Nanobody variants against ribosome-binding factor A

Target, ribosome-binding factor A from Ignavibacteriota: MMSVRLNKINALLKEELSLIFLHKLQDPAIGLITITGVKVSPDLKVAKVYVSVYDKGLREDILNKLTDLRGLIRGQLAQRVRNIRRMPELNFYIDDTLDYVEKIENIFREIHKDDNKQDE

Starting nanobody: QVQLQESGGGLVQPGGSLRLSCAASGFNFLLSVMSWVRQAPGEGREWVSSIEGFDRRAYYADSVKGRFTIARDNVKNTLYLLMDSLKSDDTAVYYCARSVTLRKPPDSWGQGTQVTVSS

Numbering is sequential along each chain. All structures and binding outcomes were computed, and none was measured.

The largely helical target site combined hydrophobic residues (Leu25, Ala29, Ile30, Leu58, Leu69, Leu72) with acidic ones (Asp27, Asp61, Asp68). The binder's CDR1 lay along the target loop around Asp27, CDR2 faced Asp68 and Leu72, and CDR3 reached from Asp27 to Asp61. Each step mutated the baseline, the best binder so far.

1. Phenylalanine went in place of Leu31, serine of Arg56, lysine of Arg57 and glycine of Val100. Leu31 had touched target Leu25 and Ile30, and Val100 target Ala29, Ile30 and Leu58. Arg57 had paired with target Asp68, while Arg56 had no steady partner. Predicted outcome: a large loss of affinity. The variant could not be placed reliably. Glycine may have emptied a hydrophobic contact, though no mutation was isolated.

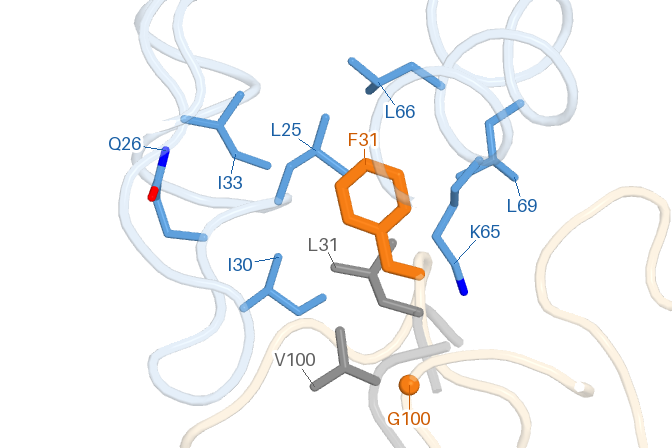
Phenylalanine in place of Leu31 and glycine in place of Val100, old side chains gray and new orange, with target Leu25, Ile30 and Lys65 in blue. These views use one predicted model apiece and draw its polar contacts as dashes; the text follows the consensus of the predictions, so the two can differ.

2. Leucine went in place of Phe27, leucine of Arg57, asparagine of Arg98 and tyrosine of Val100. Phe27 had grazed target Asp27, the arginines had paired with target Asp68 and Asp27, and Val100 had covered the hydrophobic patch. With these mutations, the binder was predicted to bind far more loosely. No dependable complex emerged, perhaps partly because both salt-bridging side chains were gone.

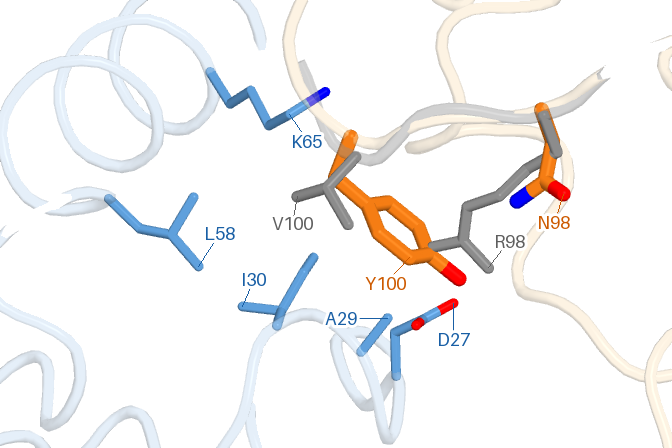
Tyrosine in place of Val100 and asparagine in place of Arg98, overlaid on the earlier pose near target Asp27, Ala29 and Ile30.

3. Tyrosine went in place of Phe54, which had rested on target Leu69 and Leu72. Per the model, this probably enhanced recognition, and the variant became the baseline. Tyr54 kept both leucines and also reached target Asp68. Its hydroxyl plausibly suited this boundary between hydrophobic and charged surface.

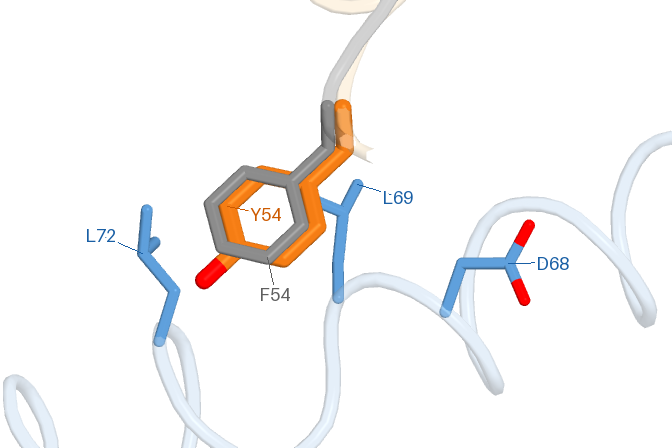
Tyrosine in place of Phe54, beside target Asp68, Leu69 and Leu72.

4. Serine went in place of Asn28, phenylalanine of Val100, threonine of Arg103 and arginine of Lys104. Asn28 had hydrogen-bonded to the target backbone at Lys24 and Gln26, and Arg103 had held target Gly57 and Asp61. Val100 and, marginally, Lys104 had touched target Leu58. Predicted affinity fell sharply. Phe100 gained target Asp61 and Ile62 but lost Ala29, and Arg104 bonded to target Gly57. Ser28 lacked asparagine's side-chain bonds, one possible cause, and Thr103 had no lasting contact.

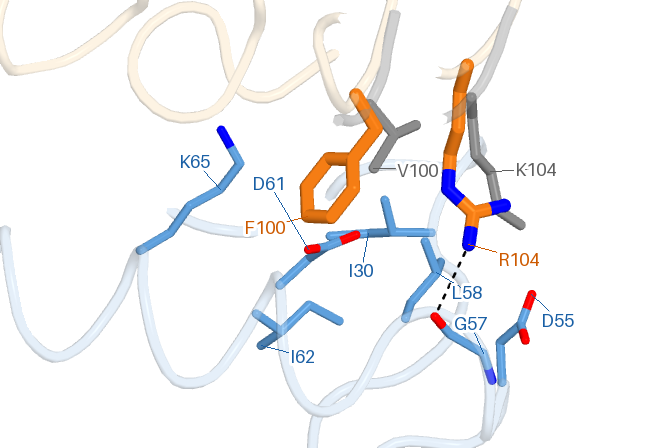
Phenylalanine in place of Val100 and arginine in place of Lys104, near target Ile30, Gly57 and Leu58.

5. Arginine went in place of binder Asp55, leucine of Val100, lysine of Arg103 and arginine of Lys104. The aspartate had sat near target Asp68, and the other three around target Leu58 and Asp61. This variant was predicted to bind more tightly and became the baseline. Arg55 formed a salt bridge with target Asp68, Leu100 added packing on target Lys65, Arg104 leaned on target Leu58, and Lys103 disengaged. Relief of charge repulsion may have contributed.

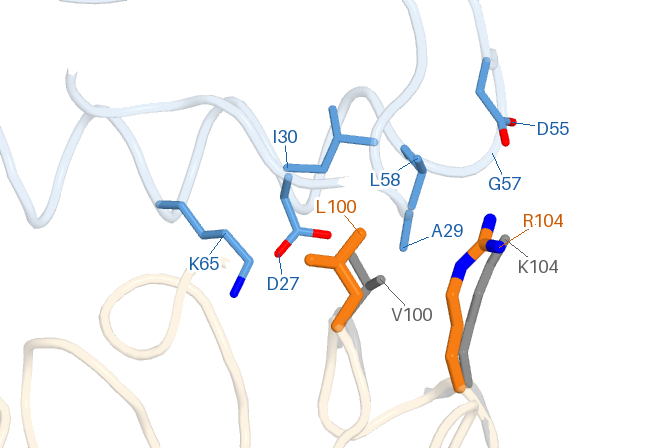
Leucine in place of Val100 and arginine in place of Lys104, near target Ile30, Leu58 and Lys65.

6. Threonine went in place of Asn28, which had gripped the target backbone, and asparagine in place of Arg55, the partner of target Asp68. Per the model, recognition was probably impaired. Thr28 kept the bond to target Gln26 but lost that to Lys24, and Asn55 only brushed target Asp68. The missing backbone bond may have mattered, but the effects were not separated.

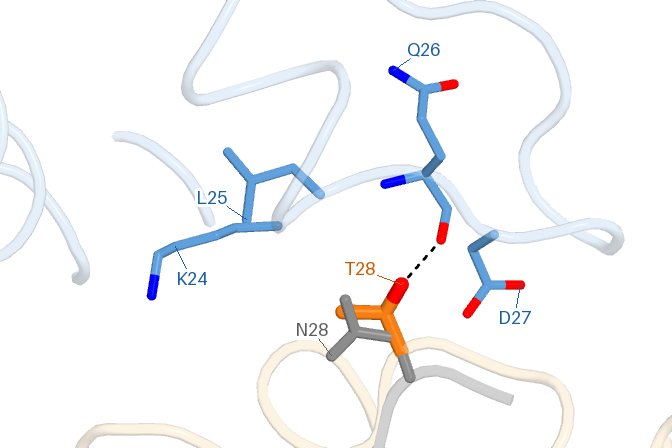
Threonine in place of Asn28, beside target Lys24 to Asp27.

7. Threonine went in place of Asn28, histidine of Tyr54, asparagine of Arg55 and serine of Thr101. On the target, these had respectively contacted the Asp27 loop, the Leu69 patch, Asp68 and Asp61. Predicted outcome: a large loss of affinity. The binding geometry was too uncertain for contacts to explain it.

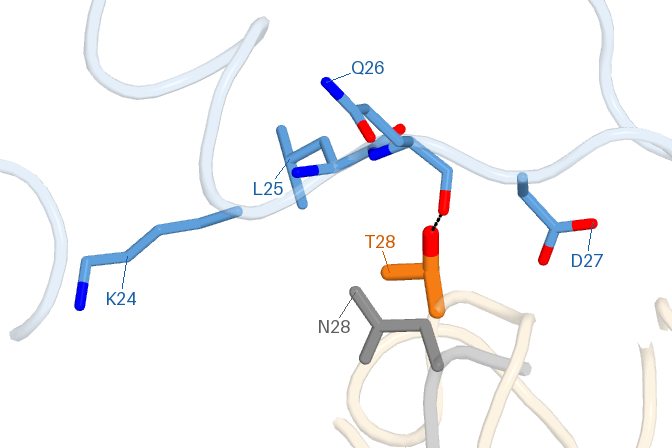
Threonine in place of Asn28, with target Lys24, Gln26 and Asp27.

8. Isoleucine went in place of Leu30, histidine of Tyr54, asparagine of Arg55 and serine of Lys103. Leu30 had touched target Leu69, Tyr54 that leucine and its neighbors, and Arg55 target Asp68, while Lys103 had been free. So mutated, the binder was expected to bind far more loosely. The isoleucine kept its contact, Asn55 made almost none and Ser103 stayed free. His54 hydrogen-bonded to target Asp68 but left Leu72, possibly a costly trade.

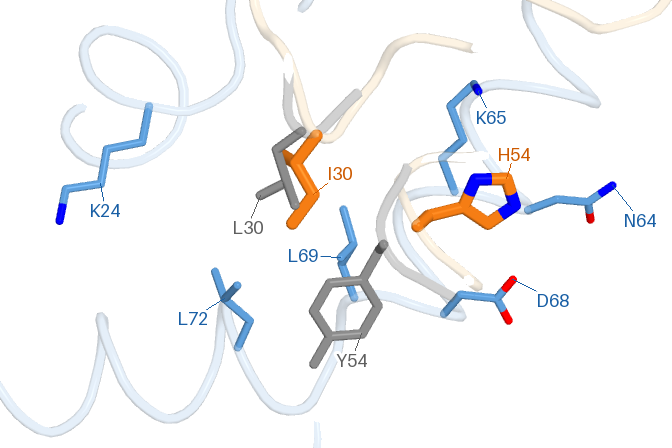
Histidine in place of Tyr54 and isoleucine in place of Leu30, near target Asp68, Leu69 and Leu72.

9. Asparagine went in place of Arg55, which had paired with target Asp68, and valine in place of Leu100, which had touched target Ala29, Ile30, Leu58 and Lys65. Per the model, recognition probably improved, and this became the baseline. Asn55 hydrogen-bonded to target Asp68, and Val100 gave up only the Lys65 packing. Leu31 regained target Ile30 and Arg104 paired with target Asp55, although binder Glu52 neared the like-charged Asp68. The smaller valine may have let neighboring loops settle, but neither mutation was tested alone.

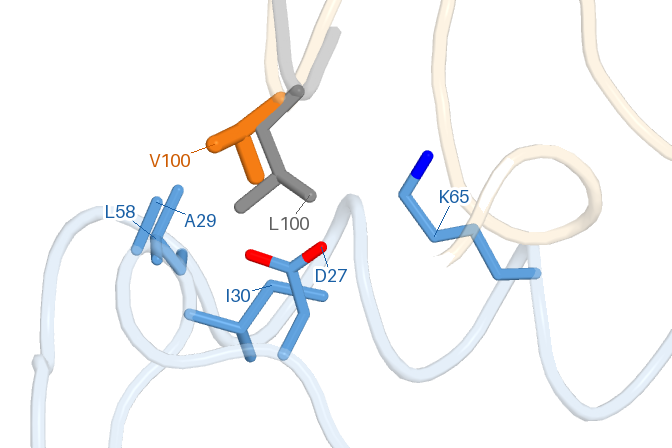
Valine in place of Leu100, among target Ala29, Ile30, Leu58 and Lys65.

10. Leucine went in place of Phe27, which had skimmed target Asp27, and tryptophan in place of Leu31, which had lain against target Leu25 and Ile30. The prediction was a steep drop in affinity. Leu27 remained peripheral. Trp31 added target Ile62, Lys65 and Leu66, but Val100 lost target Leu58, suggesting that the bulky ring disturbed nearby packing.

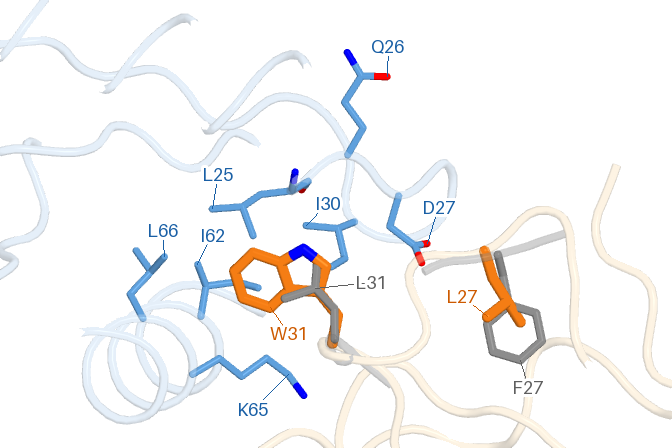
Tryptophan in place of Leu31 and leucine in place of Phe27, near target Leu25, Asp27 and Ile30.

11. Arginine went in place of Ser32, which had scarcely reached target Asp27, and lysine in place of Arg98, that aspartate's salt-bridge partner. With both installed, modelled binding was far looser, and no reliable arrangement was found. Lysine may not have matched arginine's reach and forked hydrogen bonding, or Arg32 may have crowded the site.

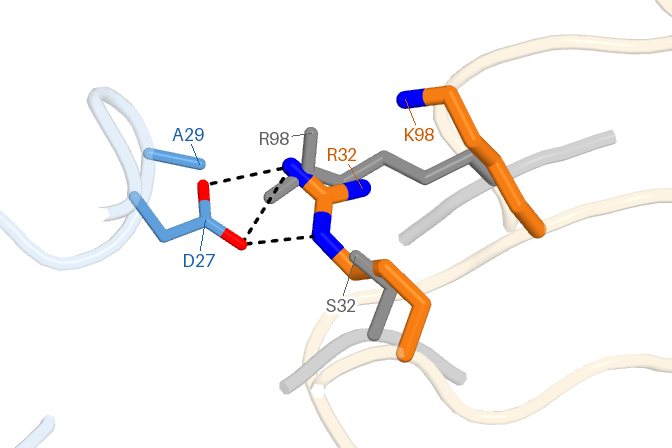
Arginine in place of Ser32 and lysine in place of Arg98, near target Asp27 and Ala29.

12. Tyrosine went in place of the peripheral Ser32, tryptophan of Val100, tyrosine of Thr101 and threonine of Arg104. Val100 had covered the hydrophobic patch, Thr101 target Asp61, and Arg104 target Asp55 and Leu58. Per the model, recognition was probably severely impaired. The binder shifted: Trp100 left the patch, the new rings gathered near target Lys65, and the Asn28 hydrogen bonds and position 104 salt bridge vanished. Excess bulk was a likely cause.

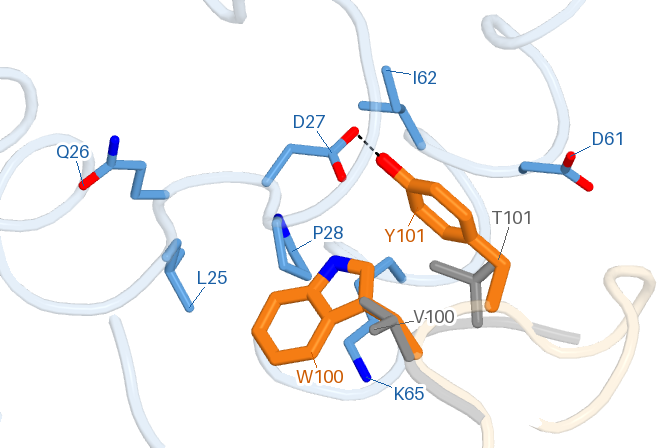
Tryptophan in place of Val100 and tyrosine in place of Thr101, with the old binder overlaid on the new pose near target Asp61, Ile62 and Lys65.

13. Histidine went in place of Tyr54, which had spanned target Asp68, Leu69 and Leu72, and asparagine in place of Lys103, by now paired with target Glu60 and Asp61. Predicted outcome: much lower affinity. His54 again bonded to target Asp68 and missed Leu72, while neutral Asn103 lost the salt bridges. Either loss could have been responsible.

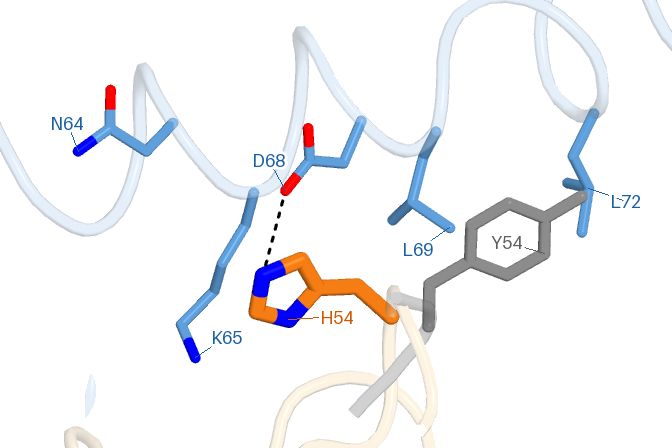
Histidine in place of Tyr54, beside target Lys65, Asp68, Leu69 and Leu72.

14. Tryptophan went in place of Arg98, the partner of target Asp27, and leucine in place of Asp107, at the fringe of target Ala29. The resulting binder was predicted to hold far more loosely. Trp98 rested on target Ala29, and Leu107 stayed marginal. That packing apparently could not replace the charge pair.

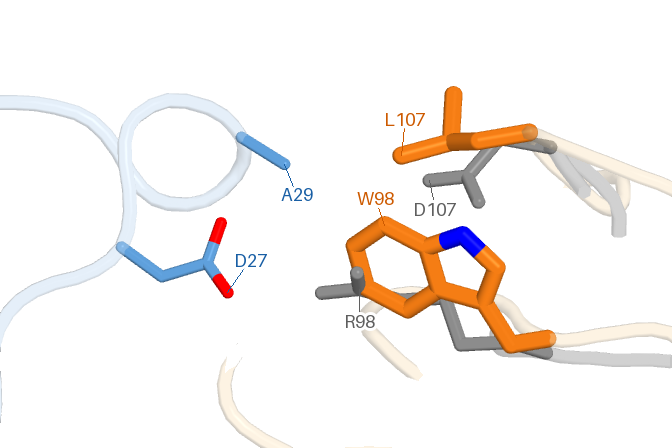
Tryptophan in place of Arg98 and leucine in place of Asp107, near target Asp27 and Ala29.

15. Valine alone went in place of Arg98, which had paired with target Asp27. Per the model, recognition probably suffered greatly, and the binder had no trustworthy placement. This isolated Arg98 as important, most likely for a salt bridge that a short, uncharged side chain cannot form.

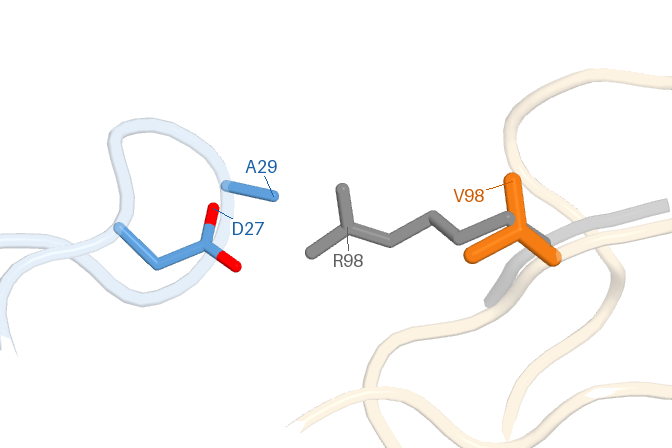
Valine in place of Arg98, beside target Asp27 and Ala29.

16. Glutamine went in place of Asn28, which had bonded to target Lys24 and Gln26, and arginine in place of Thr101, which had touched target Asp61. Predicted affinity dropped heavily. No credible complex was available to show why, though both replacements may have been too long.

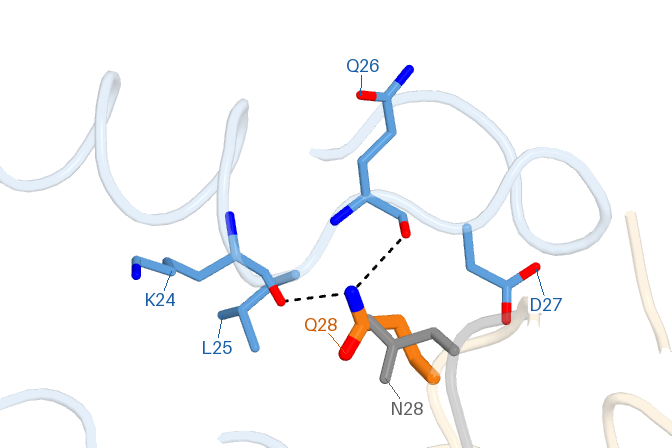
Glutamine in place of Asn28, beside target Lys24 to Asp27.

The best design came from step 9: QVQLQESGGGLVQPGGSLRLSCAASGFNFLLSVMSWVRQAPGEGREWVSSIEGYNRRAYYADSVKGRFTIARDNVKNTLYLLMDSLKSDDTAVYYCARSVTLKRPPDSWGQGTQVTVSS

It differed from the start by Tyr54, Asn55, Lys103 and Arg104. Its predicted binding was far better, with moderate confidence in the modelled interface.

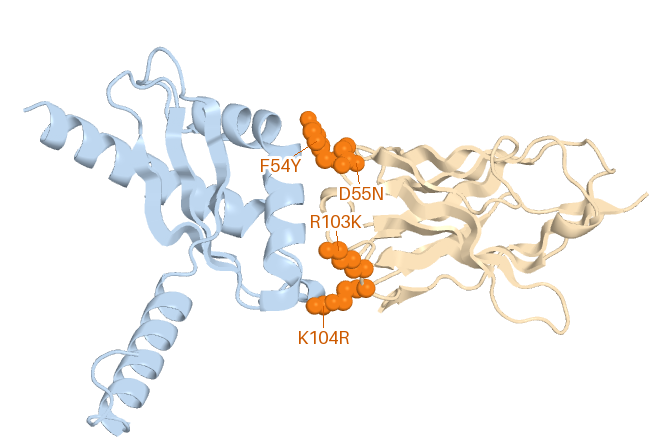
The final complex, target pale blue and binder pale orange, with side chains that differ from the start as orange spheres.

The predictions favored a binder that met the target's acids with positive charge: Arg98 against Asp27 most clearly, with Lys103 against Glu60 and Asp61, and Arg104 against target Asp55. They favored Asn28 for bonding to the target backbone, modest aliphatic side chains at binder positions 30, 31 and 100 for the hydrophobic surface, and a small Thr101. Near target Asp68 and Leu72, they preferred Tyr54 and a polar, non-acidic residue at binder position 55.

They disfavored replacing Arg98 or Asn28, histidine at 54, glycine at 100, and aromatic rings at 31 or 100, even where those rings added contacts. Except for Arg98, these cautions rested on variants carrying several mutations at once.